Q: We have a nanobody built against a helix-turn-helix transcriptional regulator from Bacillaceae, a fold best known for binding DNA. How does the starting design sit on it? Both chains are numbered sequentially from their first residue.

Target: MAYRIGKCLLTDRLRQIGMTQQQLAEKMGVSKQQVNRWCNDRQGMTMETAKNIASLVGLNCSDELYEWKRIPSRN
Starting binder: EVQLVESGGGLVQAGGSLRLFCAASGFTLSTRGTAWLRQAPGKRREWVALINPGGSTYYADSVKDRFTISRDNAKNTVSLQMNSLKPEDTAIYFCARIKSSGRYLWGQGTQVTVSS

Folding the sequences together gives this model.
Amino acid sequence: MAYRIGKCLLTDRLRQIGMTQQQLAEKMGVSKQQVNRWCNDRQGMTMETAKNIASLVGLNCSDELYEWKRIPSRN
Amino acid sequence: EVQLVESGGGLVQAGGSLRLFCAASGFTLSTRGTAWLRQAPGKRREWVALINPGGSTYYADSVKDRFTISRDNAKNTVSLQMNSLKPEDTAIYFCARIKSSGRYLWGQGTQVTVSS
């Protein structure tokens, strides 16, 4: 049983709470361009980054920042 | 049935204080993040504050150090203490629950009016 990372959901999570990409960037201490790269799947998050973003957007855990695809096991 | 109900809004002079409440029925608030948003006439709804399930709090820069979000798990409520109010804080205030499915649960809002 394995999982593969899917689409980043950060745009949707920000919309849920009314937070802008600029506001998240300020709270994370990064550029708005960096937030945009995460939102558009141009760059993945580190585990530390994902945990901090999840905290800032009110998620229970960081895996809610991404879709996940289940990959069938062989035999 | 699940609901969020905001209360505590009203008219206050600049420099004054108000405390808003968000009460949940049909579910437990502490299991997910709760945010306060506001919408002034002619403007889009904007984020004000958030308390996450672990109790950490975050604020928009425009309200930092003036507003305090807190949660009372025994009463299943979230509150927003608003101090040093300014006319630009005038808005309808909403509480919102963050949901795993991406859907929003919002209350009907409570009006806050700050006169100069």

A: All three CDRs and part of the framework lie against the target's helices and the loops between them. In CDR1, Arg32 forms a salt bridge with the target's Glu64, while the backbones of Thr31 and Gly33 hydrogen-bond to Asn60 and Gly58. In CDR2, Leu50 rests on Ile17, Val57 and Gly58, and Tyr58 covers Ser55 and Leu56. In CDR3, Ile98 lies against Ile17 and Gly58, and Tyr104 against Arg15, Gln16 and Ile17. Framework Trp47 covers the stretch from Gly18 to Lys27. The structures and the outcomes here are all computed from modelled interfaces; none is measured by experiment.

Q: Take Arg32Tyr, in CDR1. Is this candidate predicted to bind the target more tightly than the running best, which for now is the starting design?

A: Yes, it is predicted to bind more tightly, so Tyr32 is carried forward. Arg32 had the salt bridge with Glu64; Tyr32 has no steady target contact of its own. Elsewhere, the binder's Pro53 now touches Asn60 and Ser100 touches Glu64. These contacts don't clearly explain the gain, but the salt bridge seems dispensable.

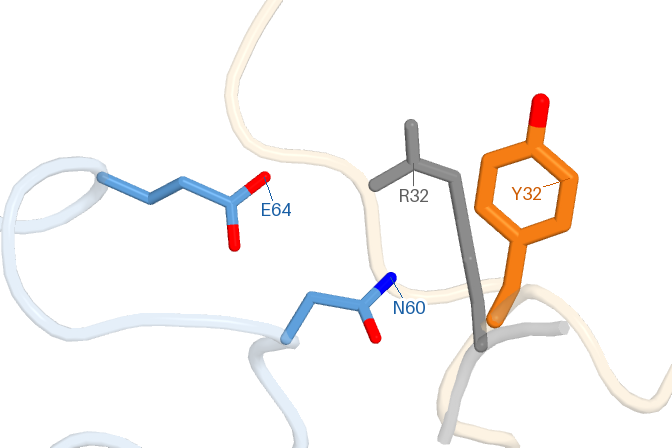
Arg32Tyr, with the old side chain in gray, the new one in orange, and the target's Asn60 and Glu64 in blue. Throughout, dashed lines are the polar contacts of just the one model drawn; the text goes by what most predictions agree on, which may be fewer bonds.

Q: Next is Pro53Tyr, in CDR2. How would you classify its effect on predicted binding: increased, decreased or unchanged?

A: Decreased, by prediction, so Pro53 stays. Pro53 lies against Gly58, Leu59 and Asn60, whereas Tyr53 keeps only Asn60. The likely cost is the lost apolar contact with Leu59, which the larger aromatic ring doesn't recover in this background.

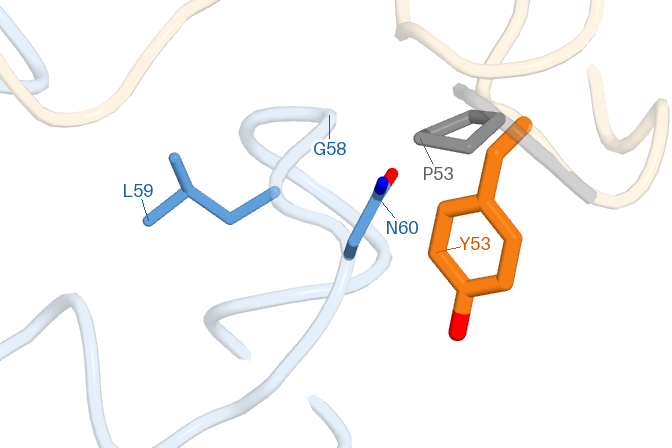
Pro53Tyr beside the target's Gly58, Leu59 and Asn60.

Q: Now three mutations together: Pro53Thr + Ile98Trp + Ser100Leu, one in CDR2 and two in CDR3. Is this candidate predicted to bind less well than the running best?

A: Yes, far less well, and it is set aside. Before the change, Pro53 covers Gly58, Leu59 and Asn60, Ile98 covers Ile17 and Gly58, and Ser100 hydrogen-bonds to both Arg13 and Glu64. The model finds no reliable placement for the new trio, so their contacts can't be read. Leucine can't replace serine's side-chain hydrogen bond to Glu64, which may contribute, but the loss can't be assigned to any one mutation.

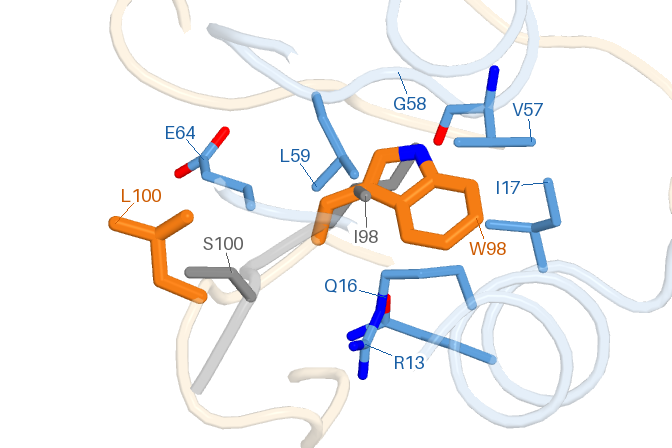
Ile98Trp and Ser100Leu laid onto the earlier design's pose, near the target's Arg13, Ile17, Gly58 and Glu64.

Q: Suppose Ile98Gly is introduced alone, in CDR3. Is binding to the target predicted to drop?

A: Yes, it is predicted to drop a long way, and Ile98 stays. Ile98 sits on Ile17 and Gly58; Gly98 has only a backbone-to-backbone hydrogen bond with Gly58. The side chains of Arg45 and Tyr104 gain hydrogen bonds to the backbones of Gln16 and Val57, but Leu50 leaves Gly58, Pro53 leaves Asn60, and Asn52 loses its bond to the backbone of Ser55. The probable reason is that glycine has no side chain to cover this apolar spot.

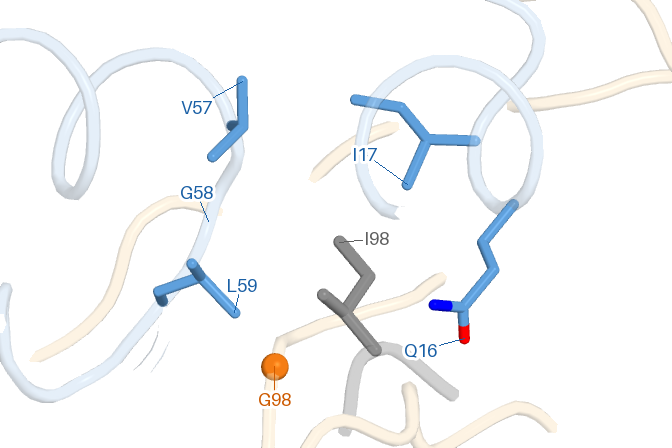
Ile98Gly, with the target's Ile17, Gly58 and neighbouring residues.

Q: Would you expect Gly33Leu + Tyr59Phe + Ile98Phe, one mutation in each CDR, to loosen the binder's hold?

A: Yes, the hold is predicted to loosen greatly, and the running best stands. In it, Gly33 shares a backbone-to-backbone hydrogen bond with Gly58, the backbone of Tyr59 bonds to Lys27, and Ile98 covers Ile17 and Gly58. With the changes, the model gives no trustworthy position for any of the three. Added bulk at 33 and 98 may be hard to accommodate, but the combination doesn't show which mutation matters most.

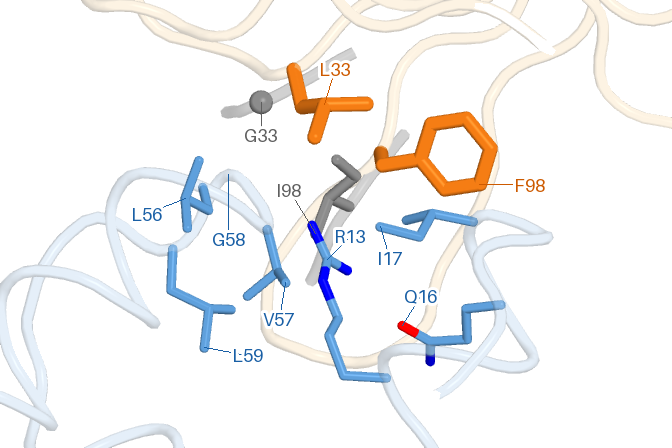
Gly33Leu and Ile98Phe near the target's Ile17, Gly58 and Leu59.

Q: What about Gly33Asp + Leu50Phe + Tyr104Arg, again spread over the three CDRs? Is that candidate predicted to bind more tightly than the running best?

A: No, its predicted binding is far weaker, and it is not kept. The residues being replaced are Gly33, bonded to Gly58; Leu50, which rests on Ile17, Leu56, Val57 and Gly58; and Tyr104, which lies on Gln16. None of the replacements settles into a dependable pose. Two of them bring charge to a largely apolar contact area, a plausible handicap, though the shares can't be separated.

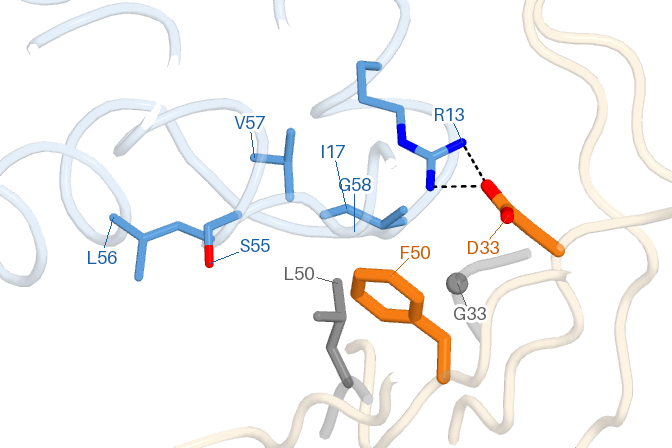
Gly33Asp and Leu50Phe, with the target's Ile17, Leu56, Val57 and Gly58.

Q: Back to position 98, with Ile98Pro alone. Is predicted binding increased, decreased or unchanged?

A: Increased, by prediction, so Pro98 joins Tyr32 in the running best. Ile98 touched Ile17 and Gly58; Pro98 touches Gly58 and Leu59. Trp47 now reaches Ile17, both by contact and by a backbone-to-backbone hydrogen bond, and the Arg45 side chain bonds to the backbone of Gln16. In exchange, Asn52 and Tyr58 lose hydrogen bonds to Ser55. Proline probably works because it is compact yet still apolar, unlike glycine, which offers no side chain.

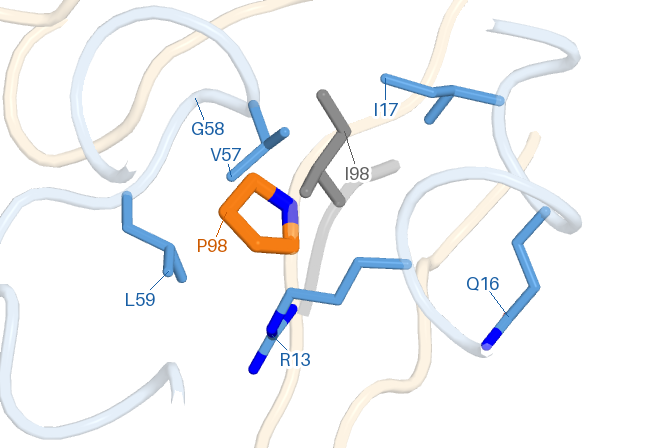
Ile98Pro, with the target's Ile17, Gly58 and Leu59.

Q: Consider Tyr32Asp, in CDR1. Is this candidate predicted to bind less well than the running best?

A: Yes, far less well, so Tyr32 stays. The direct contacts hardly differ: Tyr32 only grazes Gly58, and Asp32 grazes Gly58 and Asn60. Further away, Arg45 loses its bond to Gln16 and Trp47 its hold on Ile17, while Ala35 gains contact with Ile17 and Trp106 bonds to the backbone of Gln16. One likely factor is charge, since Arg32 once paired with Glu64 here and an aspartate would be repelled by it.

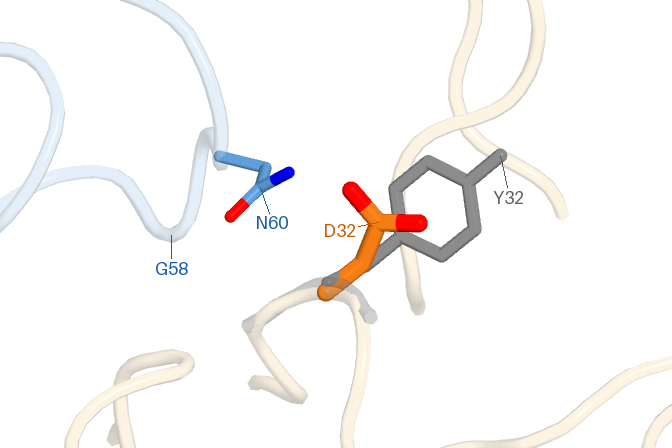
Tyr32Asp beside the target's Gly58 and Asn60.

Q: Assume Thr57Ile is introduced, in CDR2. Is binding predicted to drop?

A: No, it is predicted to stay about level, and the running best is unchanged. Neither Thr57 nor Ile57 has a steady target contact, which probably explains the small effect. Tyr58 regains a hydrogen bond to Ser55, while Trp47 loses contact with Gln23.

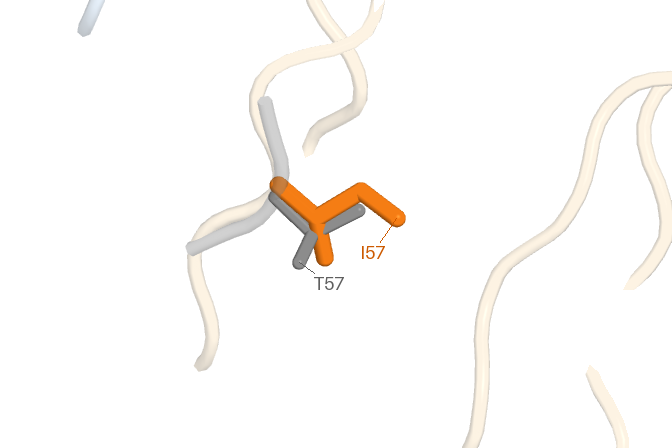
Thr57Ile, with no target residue close enough to be drawn.

Q: Would you expect Tyr58Leu + Tyr59Arg + Tyr104Pro, two mutations in CDR2 and one in CDR3, to loosen the hold?

A: Yes, the predicted loosening is large, and all three tyrosines stay. Leu58 still covers Leu56 and adds Lys27, and the backbone of residue 59 keeps its bond to Lys27. The clearest change is at 104. Tyr104 touches Arg13, Gln16 and Ile17, with a backbone hydrogen bond to Gln16 and a side-chain one to the backbone of Val57; Pro104 touches only Gln16. Proline lacks the hydroxyl needed for that side-chain bond, a probable part of the loss, but this combination alone can't prove it. Trp47 also lets go of Ile17.

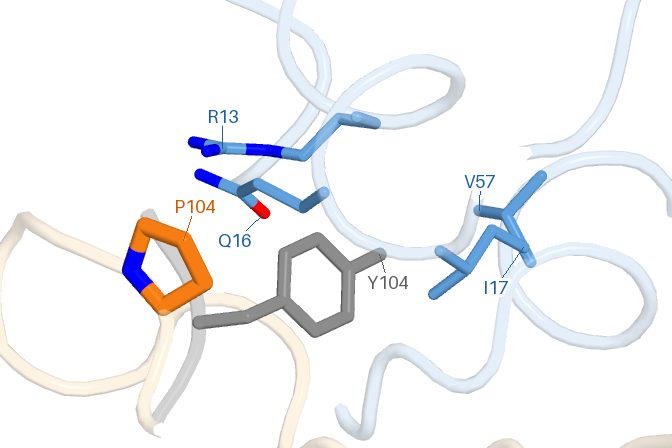
Tyr104Pro, with the target's Arg13, Gln16, Ile17 and Val57.

Q: Now Tyr58Arg alone, in CDR2. Is it predicted to bind more tightly than the running best?

A: No, its predicted binding is far weaker, and Tyr58 stays. Tyr58 and Arg58 both lie on Leu56, and the side chain of Arg45 even gains a hydrogen bond to the backbone of Arg15. The list of contacts therefore doesn't account for the size of the drop. A charged side chain is probably a poorer partner than an aromatic one for apolar Leu56.

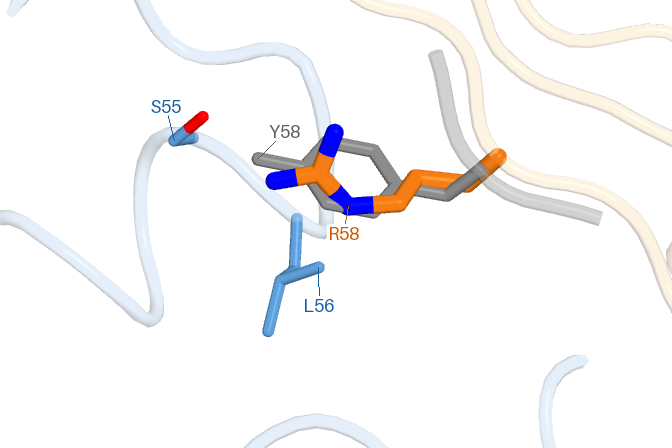
Tyr58Arg beside the target's Ser55 and Leu56.

Q: How would you classify Gly33Lys + Pro98Trp + Gly102Ser, one mutation in CDR1 and two in CDR3?

A: Decreased, by a large predicted margin, so the running best holds. There, Gly33 pairs with Gly58 through the backbone, Pro98 covers Gly58 and Leu59, and the backbone of Gly102 bonds to Gln16. The model can't place the replacements with confidence. All three are bulkier than what they replace, which may disturb a close fit, but no single one can be blamed.

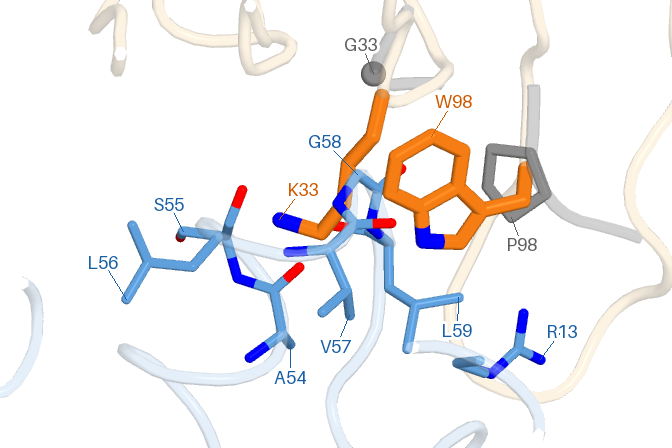
Gly33Lys and Pro98Trp laid onto the earlier design's pose, near the target's Val57, Gly58 and Leu59.

Q: Next, Ala35Val + Pro53Tyr + Ser101Phe, one mutation in each CDR. Is this candidate predicted to bind less well than the running best?

A: No, it is predicted to bind better, and all three mutations are carried forward. Ala35 only brushes Ile17, while Val35 makes full contact with it. Tyr53 touches Asn60, just as Pro53 does in this background, and Phe101 grazes Leu9, Arg13 and Glu64 much as Ser101 did. Trp47 loses its contact with Ile17, and Leu50 its contact with Val57. Valine's larger apolar side chain is a plausible contributor, but the three mutations are not tested apart.

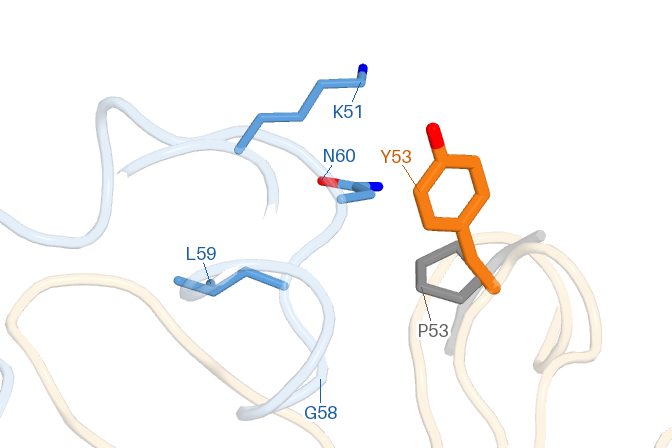
Pro53Tyr, with the target's Lys51, Gly58, Leu59 and Asn60.

Q: Assume Leu50Lys is introduced, in CDR2. Is binding predicted to drop?

A: Yes, it is predicted to drop sharply, and Leu50 stays. Leu50 rests on Leu56; Lys50 has no dependable pose, so its contacts are unknown. The likely problem is a positive charge placed among apolar neighbours.

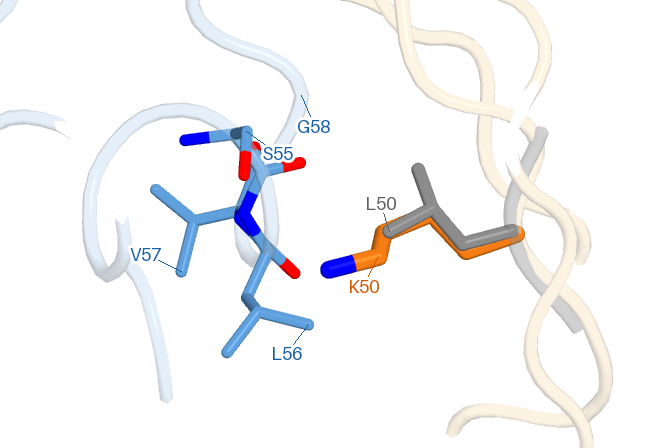
Leu50Lys laid onto the earlier design's pose, near the target's Ser55, Leu56, Val57 and Gly58.

Q: Would you expect Tyr32Val, in CDR1, to loosen the hold?

A: No, the predicted hold is essentially unchanged, and Tyr32 is retained. Tyr32 now lies against Asn60, whereas Val32 only skims Gly58 and Asn60. The ring's contact seems to add little, and an uncharged side chain of either kind appears acceptable.

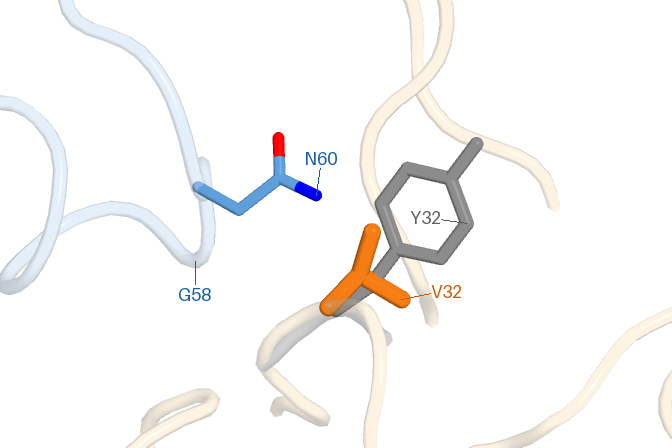
Tyr32Val beside the target's Gly58 and Asn60.

Q: Take Tyr104Gly alone, in CDR3. Is it predicted to bind more tightly than the running best?

A: No, far more weakly by prediction, and Tyr104 stays. Gly104 has no steady target contact, so the coverage of Arg13, Gln16 and Ile17 goes, along with the hydrogen bonds to Gln16 and Val57. Gly33, Arg45 and Trp47 each lose a hydrogen bond too. Leu50 gains Val57 and Gly58, and Asn52 bonds to Ser55, without making up the difference. Losing the whole aromatic side chain is the probable cause.

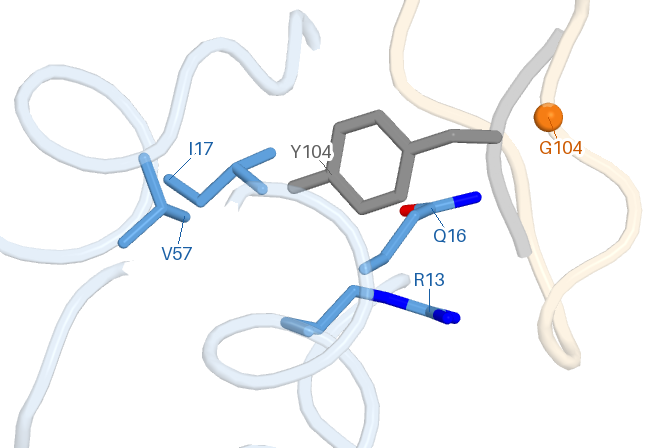
Tyr104Gly, with the target's Arg13, Gln16, Ile17 and Val57.

Q: And Thr31Asn, in CDR1: increased, decreased or unchanged?

A: Unchanged, by prediction, so Thr31 stays. Both residues hydrogen-bond to Asn60 through their backbone, which probably explains why swapping one polar side chain for another matters so little.

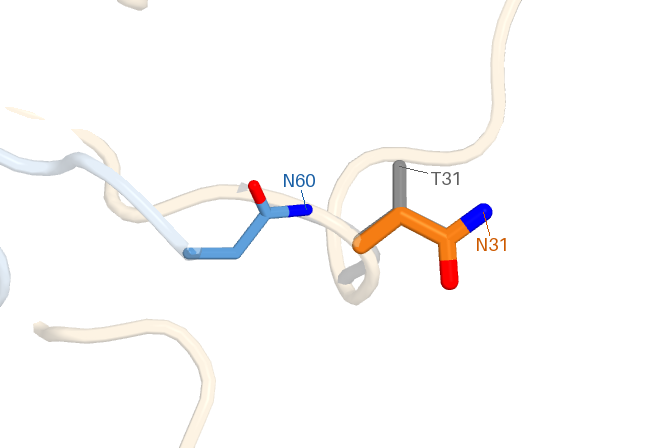
Thr31Asn beside the target's Asn60.

Q: Which design is the overall best, and how does it differ from the start?

A: It is the candidate carrying Arg32Tyr, Ala35Val, Pro53Tyr, Ile98Pro and Ser101Phe, predicted to bind far better than the starting design.

Final binder: EVQLVESGGGLVQAGGSLRLFCAASGFTLSTYGTVWLRQAPGKRREWVALINYGGSTYYADSVKDRFTISRDNAKNTVSLQMNSLKPEDTAIYFCARPKSFGRYLWGQGTQVTVSS

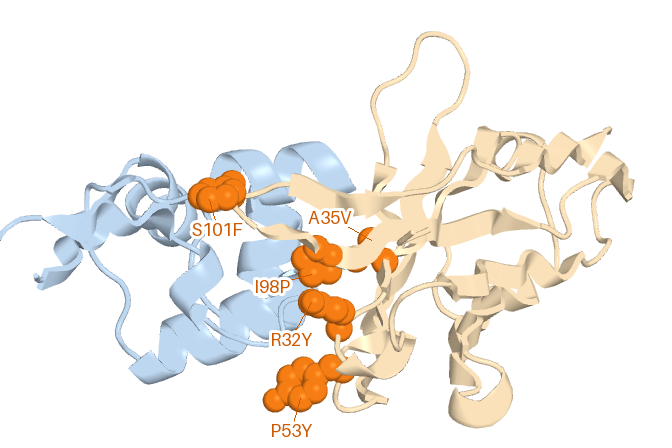
The whole final complex, with the target in pale blue, the binder in pale orange, and the side chains that differ from the start as orange spheres.

Q: So what does this target want from a binder?

A: The predictions favor an apolar and aromatic surface over the target's Ile17, Leu56 and Gly58-Leu59, edged by hydrogen bonds. Position 104 wants tyrosine, which covers Arg13, Gln16 and Ile17 and bonds to the backbone of Val57; glycine alone is very costly there. Position 98 wants something compact and apolar: proline is favored over isoleucine, and glycine is poor. Phenylalanine and tryptophan appear at 98 only in failing combinations, so the case against them is weaker.

Leucine at 50 and tyrosine at 58 suit the area around Leu56, and a positive charge at either is predicted to hurt badly. Position 32 wants a neutral side chain: tyrosine and valine come out level, and aspartate should be avoided near Glu64. Glycine at 33 looks worth keeping, although its replacements were only tried in company. Valine at 35 and phenylalanine at 101 come with a gain but are untested alone. Tyrosine at 53 depends on its background, predicted to hurt alone in an earlier design yet present in the group that helped. Positions 31 and 57 tolerate the single changes tried, so they offer little leverage.